# Reading a Nanobody Interface on a Phage GroES

One glutamine dominates this site: it sits in a loop of the target, and four residues of the starting binder touch it. The target is the co-chaperonin GroES (HSP10) from an uncultured Caudovirales phage. GroES proteins cap the folding chamber of their partner chaperonin, GroEL. The binder is a nanobody, a single antibody domain that meets its target mainly through three loops, CDR1 to CDR3.

Every structure and every binding outcome here is computed; none has been measured.

Target sequence: MSEVTPIRKQILVAQIARQTVSSGGIIIEGARSVANNETARVLAIGSEVTDVQVGDEVLLDWAKGSPVTIDGQQRIIIKEEFIIAVIDRD

Starting binder sequence: EVQLVESGGGLVQPGGSLRLSCTASGMTSGIKLMGWYRQAPGNQRELAATIDDRGNTKYADSVKGRFTISRDKNTVYLQMNSLKPEDTAVYYCHLAKLVSPDDLADYWGQGTQVTVSS

The predicted pose of the binder on its target:
């Protein structure tokens, strides 16, 4: 079993894909008006990371992430500065 | 299955200290985070302190400098110094562990009451 430990301000995440259907529930085809609700789960943080912790669900700038495959599982490594928000789901 | 056993709560005067402990037992492989959350009556549960499996810590601003979290294997400790009435709450032990390569599950203790009152 391989482990990746991010260093400095790097963060290891796994993508969470969610269906974008709201309650009452219309997906608006073809336009960016169907929100891409893809978020990520923080799996590990570097020692200099201060604004997120393991287990947080986050929005991030996917263009800034570096994809890696670890034991057949796709992960993203991204700097803390490209995390946009922590999602607090009730 | 993971079981969390908390201890160390109680009644203390303002300015006093308490040390909470929580031991995880059962299927404890894959622990990524342990910590303490607290809930005062009428409030939402909020983070007090956490420590991940690499030693990174996080504290609520309201407790920084007064609370210290530490971990020894499957036991997490919260040293609470200079306690204030505002720290009165039920304190819940929290654990997050991998249940699959992509999935973290959360486990919670039953809570221990901390009351800071003269």
């Amino acid at each position: 079993m391989s482990e990746v430990t991010p260093i400095r301000k790097q963060i290891l995440v796994a993508q969470i894909a969610r269906q974008t259907v709201s309650s009452g529930g219309i997906i608006i085809e073809g336009a960016r008006s169907v929100a891409n609700n893809e978020t990520a789960r923080v799996l590990a943080i570097g020692s200099e990371v201060t604004d997120v912790q393991v287990g947080d669900e986050v929005l991030l700038d996917w263009a800034k992430g570096s994809p890696v495959t670890i034991d057949g599982q796709q992960r993203i490594i991204i700097k803390e500065e490209f995390i946009i928000a922590v999602i607090d789901r009730d | 299955e993971v079981q969390l056993v908390e201890s160390g709560g109680g009644l203390v005067q303002p300015g006093g200290s308490l040390r909470l402990s929580c031991t995880a037992s059962g299927m404890t492989s894959g622990i990524k985070l342990m910590g303490w959350y607290r809930q005062a009556p009428g409030n939402q549960r909020e983070l007090a302190a956490t420590i991940d499996d690499r030693g990174n810590t996080k504290y609520a601003d309201s407790v920084k400098g007064r609370f210290t979290i530490s971990r020894d294997k499957n036991t997490v400790y919260l040293q609470m110094n200079s306690l204030k009435p505002e720290d009165t709450a039920v304190y819940y032990c929290h654990l997050a562990k991998l249940v699959s390569p992509d999935d973290l599950a959360d486990y919670w203790g039953q809570g221990t009451q901390v009351t800071v009152s003269s």

Residues are numbered sequentially along each chain. The glutamine is the target's Gln53, touched by the binder's Leu33 (CDR1), Tyr37 (framework), Thr50 and Lys58 (both CDR2). Elsewhere, CDR2 reaches the target's Val4, Thr5, Ile45 and Val54, while CDR3 meets its Arg41, Gln73 and Arg75. Each variant below is built on the best design so far, which at first is the starting binder.

## 1. Arg54Lys, Asn56Val, Pro101Arg

In CDR2, Arg54 hydrogen-bonds to the target's Thr5 and the backbone of its Val4, and Asn56 to the backbone of its Ile45. In CDR3, Pro101 packs on the target's Gln73 and makes a backbone hydrogen bond to its Arg75. There is reason to expect that the three substitutions together make binding to the target weaker, so the starting binder is kept. The model offers no dependable placement for the new side chains. One likely factor is that valine's side chain cannot hydrogen-bond as asparagine's does.

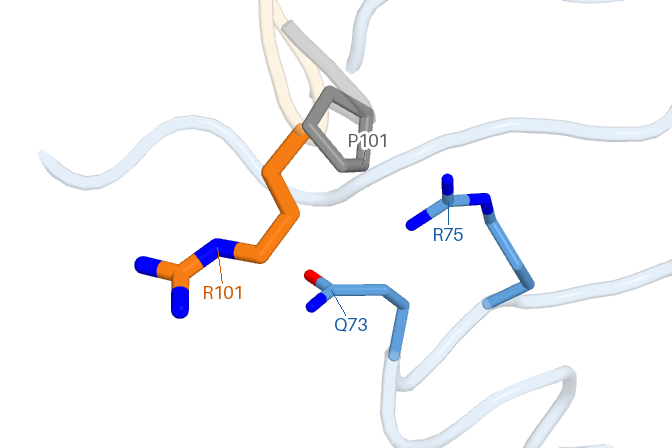
Close-up of Pro101Arg laid onto the earlier design's pose, with the old side chain gray, the new one orange, and the target's Gln73 and Arg75 blue. Dashes in these pictures mark polar contacts in a single prediction; the text goes by what most predictions agree on, which may be fewer bonds.

## 2. Asp52Thr, Pro101Arg

Asp52, in CDR2, packs on the target's Val54; Pro101 again lies against Gln73 and Arg75. The predicted affinity conferred by this pair trails that of the best design so far, which stays unchanged. No trustworthy new contacts emerge, so the contacts do not explain the loss, nor does the pair show which substitution matters.

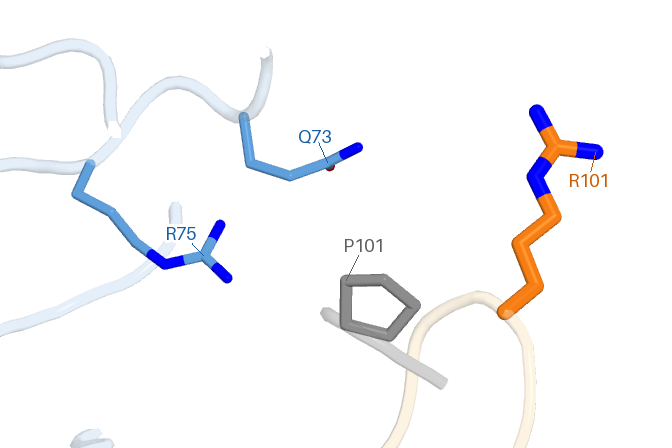
Close-up of Pro101Arg laid onto the earlier design's pose, with the target's Gln73 and Arg75.

## 3. Thr50Ala, Asp52Ile, Asp102Leu

Thr50 hydrogen-bonds to the target's Gln53 and packs on it, Asp52 packs on Val54, and Asp102, in CDR3, forms a salt bridge with the target's Arg75. With this variant on the binder, predicted affinity is decreased relative to the best design so far, and the substitutions are dropped. The new interface cannot be read with confidence. Leucine has no charge to pair with Arg75, which may be part of the cost.

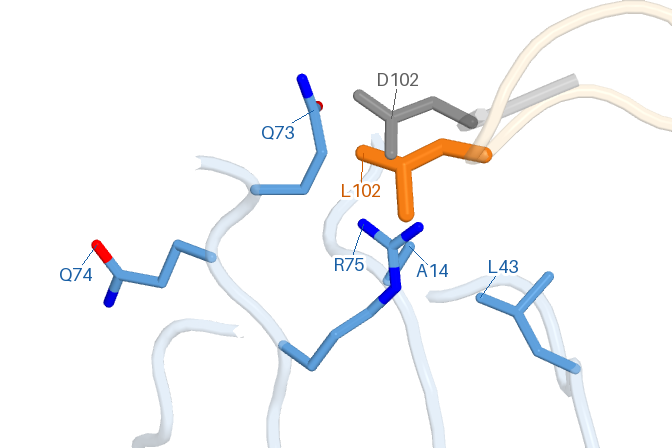
Close-up of Asp102Leu laid onto the earlier design's pose, with the target's Ala14, Leu43, Gln73, Gln74 and Arg75.

## 4. Lys32Leu, Asn56Val

Lys32, in CDR1, only grazes the target's Leu43 and Val54. Asn56 holds the backbone of Ile45 and packs on that residue. There is reason to expect that this pair makes binding to the target weaker; the starting binder remains the reference. The model does not fix the new contacts. As before, valine's inability to replace asparagine's side-chain hydrogen bond is a plausible contributor, though the pair does not isolate it.

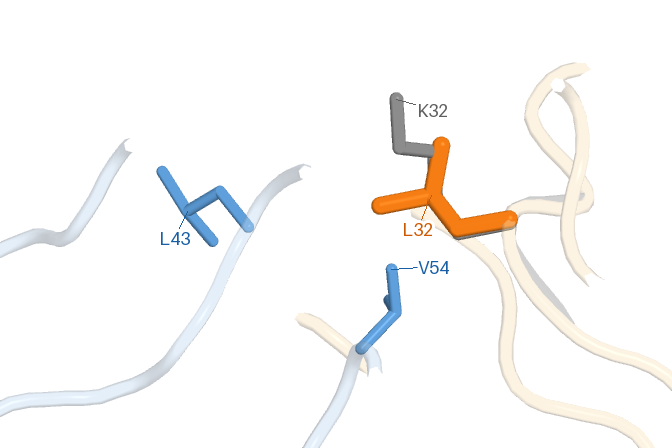
Close-up of Lys32Leu laid onto the earlier design's pose, with the target's Leu43 and Val54.

## 5. Arg54Lys, Asn56Asp, Leu104Val

Arg54 and Asn56 make the CDR2 contacts already described, and Leu104, in CDR3, packs on the target's Arg41. The predicted affinity conferred by the three substitutions trails that of the best design so far, so none is retained. The modelled contacts are too uncertain to interpret. Valine is smaller than leucine and may cover less of Arg41, but its share of the loss is unknown.

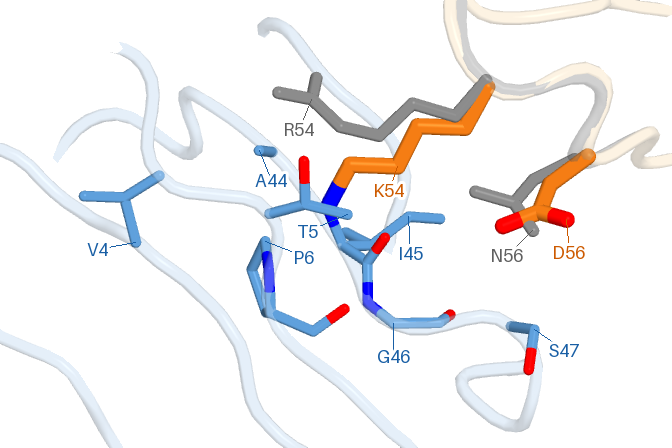
Close-up of Arg54Lys and Asn56Asp laid onto the earlier design's pose, with the target's Val4, Thr5, Pro6, Ala44, Ile45, Gly46 and Ser47.

## 6. Asp52Thr, Lys58Arg

Asp52 packs on the target's Val54 and Lys58 on its Gln53. With this variant on the binder, predicted affinity is roughly matched to the best design so far, and the starting binder is still carried forward. Thr52 now packs on the target's Ile45, while Arg58 keeps Gln53 and adds a salt bridge with Asp56. Lys32 gains a salt bridge with the target's Glu3 and packs on Ala44. Against this, Arg54 loses its hydrogen bond to Thr5, and Asn56 exchanges the backbone of Ile45 for that of Gly46. The gains and losses may simply offset each other.

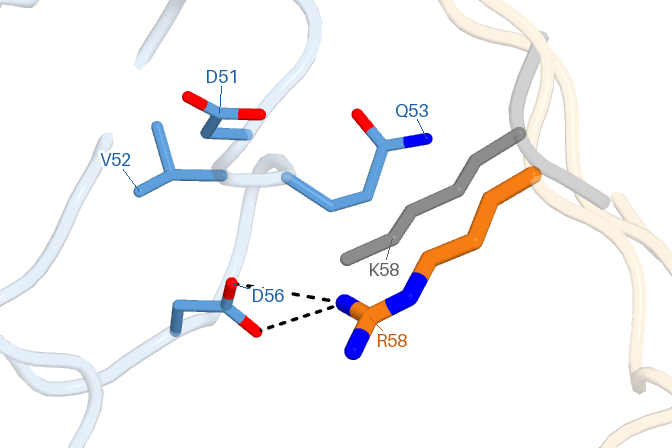
Close-up of Lys58Arg, with the target's Asp51, Val52, Gln53 and Asp56.

## 7. Leu33Val, Lys58Met, Leu104Ile

Leu33 and Lys58 both pack on the target's Gln53, and Leu104 packs on Arg41. There is reason to expect that these substitutions make binding to the target weaker, and the starting binder holds its place. The new side chains have no reliable modelled position. Methionine removes the positive charge of Lys58, a possible cost; isoleucine is about as large as leucine, so size alone does not account for anything at position 104.

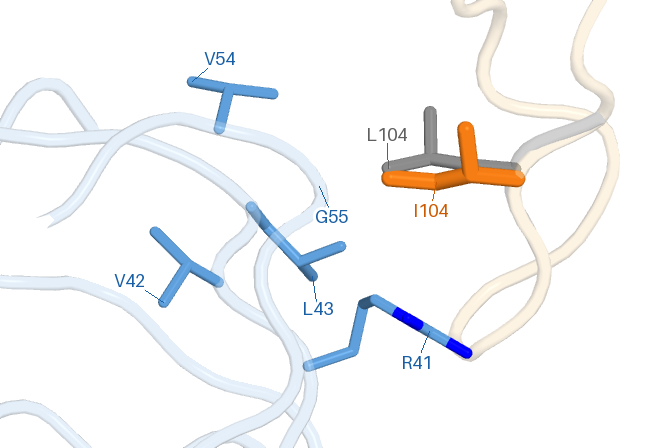
Close-up of Leu104Ile laid onto the earlier design's pose, with the target's Arg41, Val42, Leu43, Val54 and Gly55.

## 8. Pro101Arg, Leu104Phe

Pro101 packs on the target's Gln73 and bonds through its backbone to Arg75; Leu104 packs on Arg41. The predicted affinity conferred by this pair exceeds that of the best design so far, and both substitutions are carried forward. Phe104 packs on the target's Arg41, Leu43, Val54 and Gly55. The side chain of Arg101 hydrogen-bonds to the backbone of Gln15, and its own backbone keeps the bond to Arg75 despite the like charges nearby. Asp102 gives up its salt bridge with Arg75, but packs on Ile16 and makes a backbone hydrogen bond to Arg41. Phenylalanine's larger aromatic surface probably helps, though the pair does not separate the two effects.

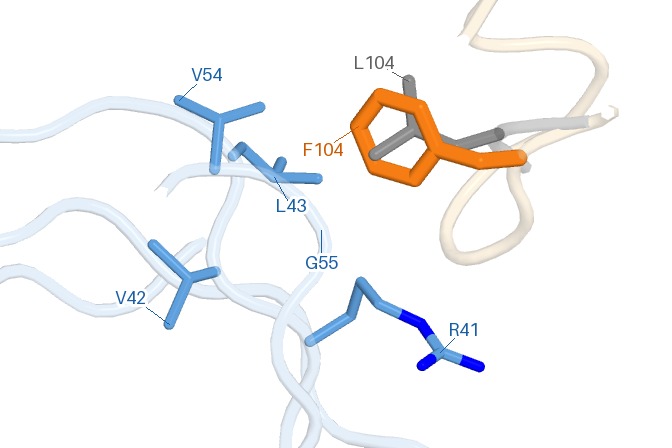
Close-up of Leu104Phe, with the target's Arg41, Val42, Leu43, Val54 and Gly55.

## 9. Arg54His, Asn56Leu, Lys58His

In the new reference, Arg54 also forms a salt bridge with the target's Glu3, beside its bonds to Val4 and Thr5. Asn56 still holds Ile45, and Lys58 lightly touches Thr50 and Gln53. With this variant on the binder, predicted affinity is greatly decreased relative to the best design so far, which is left as it was. No new contact can be trusted. Histidine is often uncharged, so it is likely a poorer partner for Glu3 than arginine.

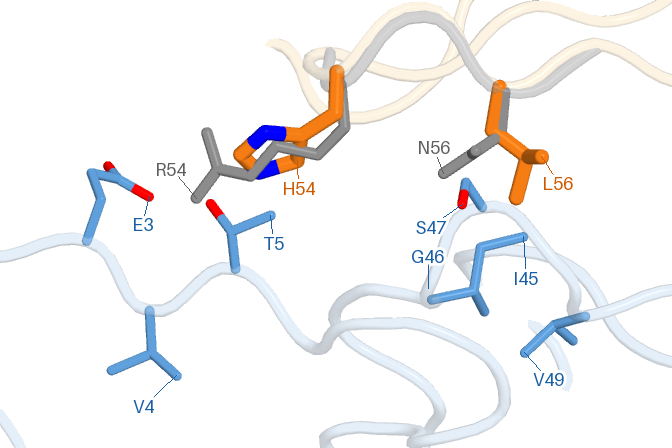
Close-up of Arg54His and Asn56Leu laid onto the earlier design's pose, with the target's Glu3, Val4, Thr5, Ile45, Gly46, Ser47 and Val49.

## 10. Leu33Ile, Lys58Leu, Phe104Val

Leu33 and Lys58 make only light contact around the target's Gln53, whereas Phe104 packs across Arg41, Leu43, Val54 and Gly55. There is reason to expect that these substitutions make binding to the target much weaker, and they are abandoned. The model gives no firm account of the new interface. Valine lacks the broad aromatic ring of phenylalanine, a likely part of the loss.

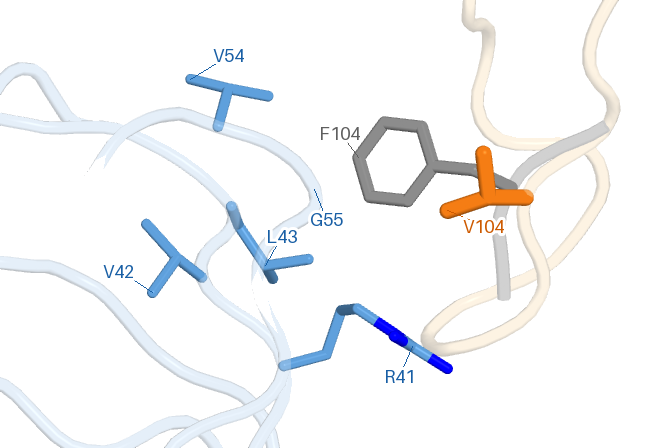
Close-up of Phe104Val laid onto the earlier design's pose, with the target's Arg41, Val42, Leu43, Val54 and Gly55.

## 11. Asn56Leu, Asp103Glu

Asn56 hydrogen-bonds to the backbone of the target's Ile45 and packs on it; Asp103, in CDR3, lies at the edge of contact with Arg41. The predicted affinity conferred by this pair trails far behind that of the best design so far, which is retained. The new contacts are unresolved. Leucine's side chain cannot hydrogen-bond, which may matter more than the charge-preserving change at 103, but the two are not separated.

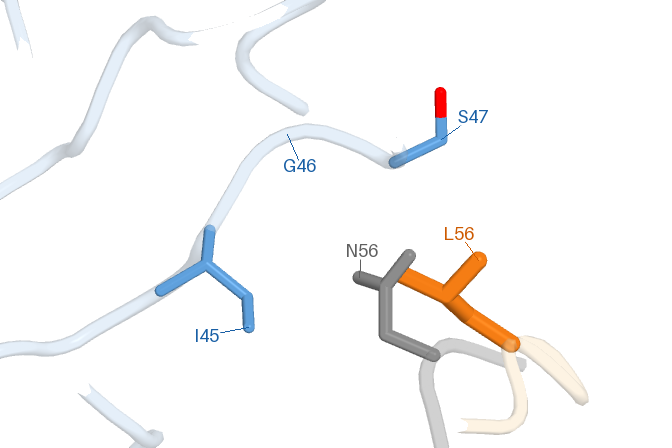
Close-up of Asn56Leu, with the target's Ile45, Gly46 and Ser47.

## 12. Lys32Glu, Phe104Ile

Lys32 now forms a salt bridge with the target's Glu3, and Phe104 packs on Arg41, Leu43, Val54 and Gly55. With this variant on the binder, predicted affinity is greatly decreased relative to the best design so far, and neither substitution is kept. The modelled interface is not dependable. Glutamate would put a negative charge near Glu3, where repulsion is likely.

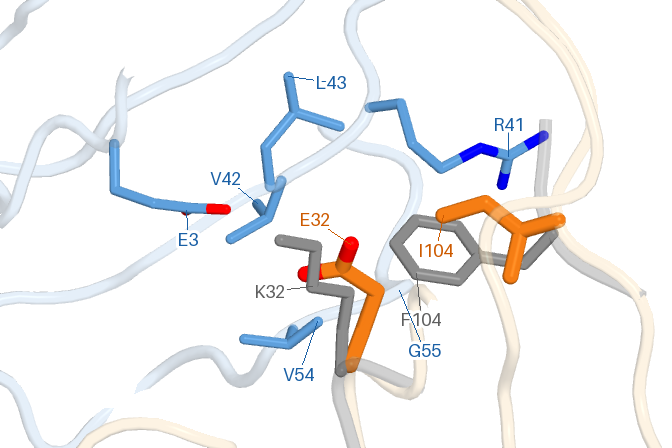
Close-up of Phe104Ile and Lys32Glu laid onto the earlier design's pose, with the target's Glu3, Arg41, Val42, Leu43, Val54 and Gly55.

## 13. Leu33Tyr, Arg101Glu

Leu33 brushes the target's Gln53 and Val54, while Arg101 bonds to the backbone of Gln15 and, through its own backbone, to Arg75. There is reason to expect that this pair makes binding to the target much weaker; the reference does not change. The binder settles in a different pose: Tyr33 has no lasting contact, and Glu101 packs on Ile16 and Arg41, with a backbone hydrogen bond to Arg41. These contacts alone do not explain so large a drop.

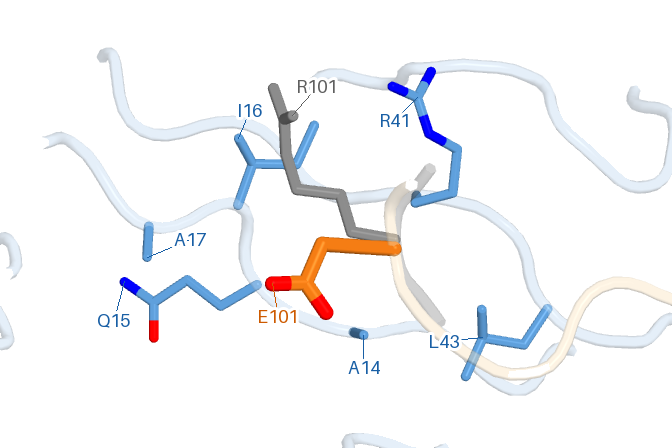
Close-up of Arg101Glu, with the old binder laid onto the new pose and the target's Ala14, Gln15, Ile16, Ala17, Arg41 and Leu43.

## 14. Asp52Gly, Leu98Tyr

Asp52 packs on the target's Val54, and Leu98, in CDR3, makes slight contact with Leu43. The predicted affinity conferred by this pair trails far behind that of the best design so far, so both are discarded. Their new surroundings remain unclear. Glycine has no side chain with which to pack on Val54, a possible but unisolated cause.

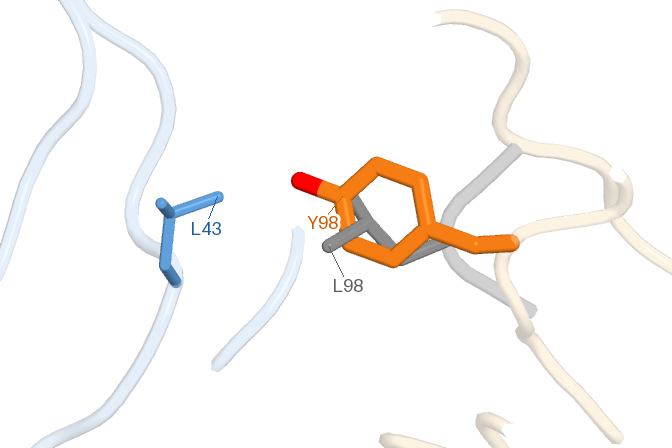
Close-up of Leu98Tyr laid onto the earlier design's pose, with the target's Leu43.

## 15. Arg54Lys, Val99Ile

Arg54 pairs with the target's Glu3 and bonds to Thr5 and the backbone of Val4. Val99, in CDR3, has no steady contact with the target. With this variant on the binder, predicted affinity is increased relative to the best design so far, and both substitutions are carried forward. Lys54 keeps Glu3 and Thr5 but loses the bond to Val4; Ile99 still touches nothing steadily. Asp103 gains a salt bridge with the target's Arg41, which may contribute to the improvement.

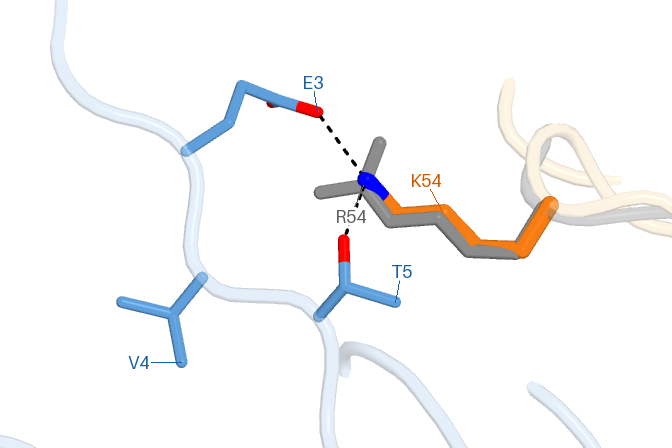
Close-up of Arg54Lys, with the target's Glu3, Val4 and Thr5.

## 16. Lys32Leu, Asp52Thr, Lys58Arg

Lys32 lightly touches the target's Glu3 and Val54, Asp52 packs on Val54, and Lys58 skims Thr50, Asp51 and Gln53. There is reason to expect that these substitutions make binding to the target much weaker, and the previous design stands. No reliable contacts replace the old ones. Leucine removes a positive charge near Glu3, a plausible cost, especially as the other two substitutions were roughly neutral together in the starting binder.

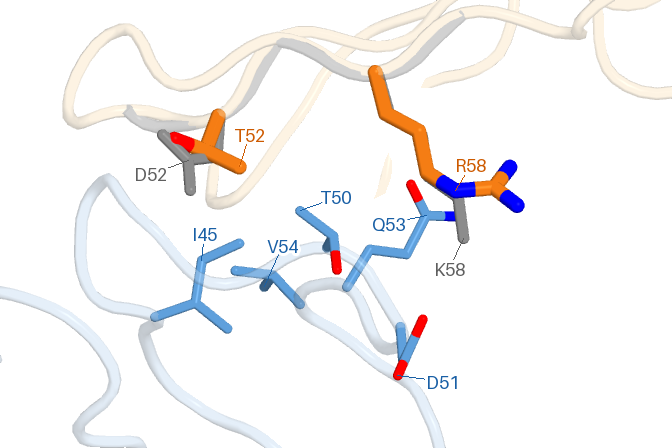
Close-up of Lys58Arg and Asp52Thr laid onto the earlier design's pose, with the target's Ile45, Thr50, Asp51, Gln53 and Val54.

## 17. Asp52Thr, Lys58Arg, Ala96Lys

Asp52 and Lys58 begin with the contacts just described, and Ala96, in CDR3, has no steady contact. The predicted affinity conferred by these substitutions exceeds that of the best design so far, and all three are adopted. Thr52 packs on the target's Ile45, although Asn56 no longer does. Arg58 hydrogen-bonds to the backbones of Val49 and Val52 and packs on Thr50 and Gln53, while Lys96 only skims Val54 and Gly55. Arginine's capacity for several hydrogen bonds probably helps, but the contribution of each substitution is not isolated.

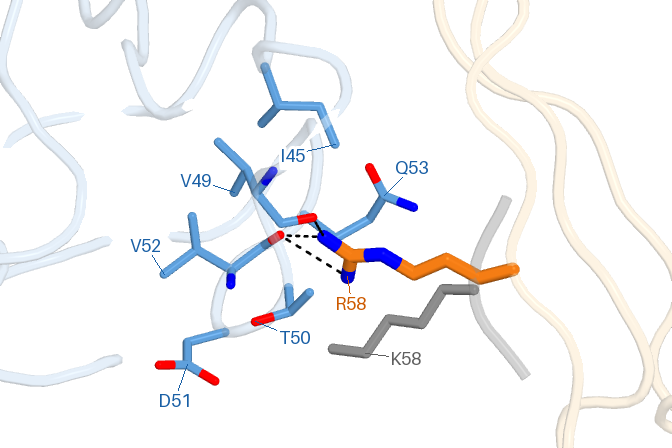
Close-up of Lys58Arg, with the target's Ile45, Val49, Thr50, Asp51, Val52 and Gln53.

## The final design

This last variant is the best overall, with predicted affinity far above that of the starting binder. It carries Asp52Thr, Arg54Lys, Lys58Arg, Ala96Lys, Val99Ile, Pro101Arg and Leu104Phe.

Final binder sequence: EVQLVESGGGLVQPGGSLRLSCTASGMTSGIKLMGWYRQAPGNQRELAATITDKGNTRYADSVKGRFTISRDKNTVYLQMNSLKPEDTAVYYCHLKKLISRDDFADYWGQGTQVTVSS

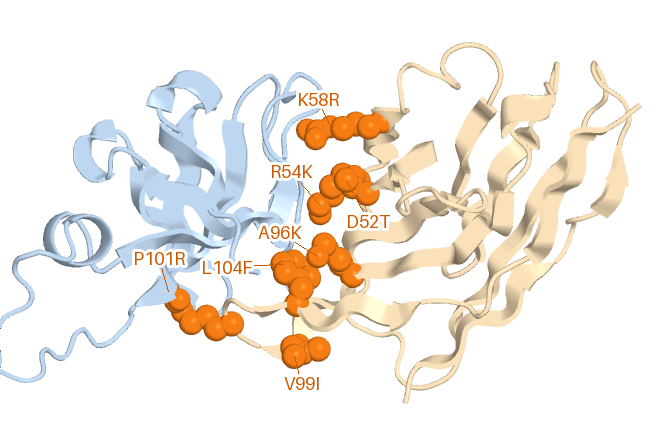
The whole final complex, with the target pale blue, the binder pale orange, and the side chains that differ from the start shown as orange spheres.

## What this target wants from a binder

The predictions favor a large aromatic side chain at binder position 104, where Phe104 covers the target's Arg41, Leu43, Val54 and Gly55. Valine and isoleucine appear there only in weaker variants, always with other changes.

Near the target's Glu3, they favor positive charge: lysine at 32, and lysine or arginine at 54. Leucine or glutamate at 32 and histidine at 54 are best avoided. At 58, arginine looks most useful, reaching the loop around Gln53; methionine, histidine and leucine all occur in losing combinations.

Acidic residues at 102 and 103 suit the side of the site bearing Arg41 and Arg75, though the role of Asp102 shifts from a salt bridge to packing and a backbone bond. Arginine at 101 can reach the backbone of Gln15, but it features in both weaker and stronger variants, so its value seems to depend on its companions. The same holds for threonine at 52.

Finally, the predictions favor leaving Leu33 and Asn56 alone. Every variant that changes either is predicted to be weaker, although none tests the position by itself, and Asn56 contributes little direct contact in the final model.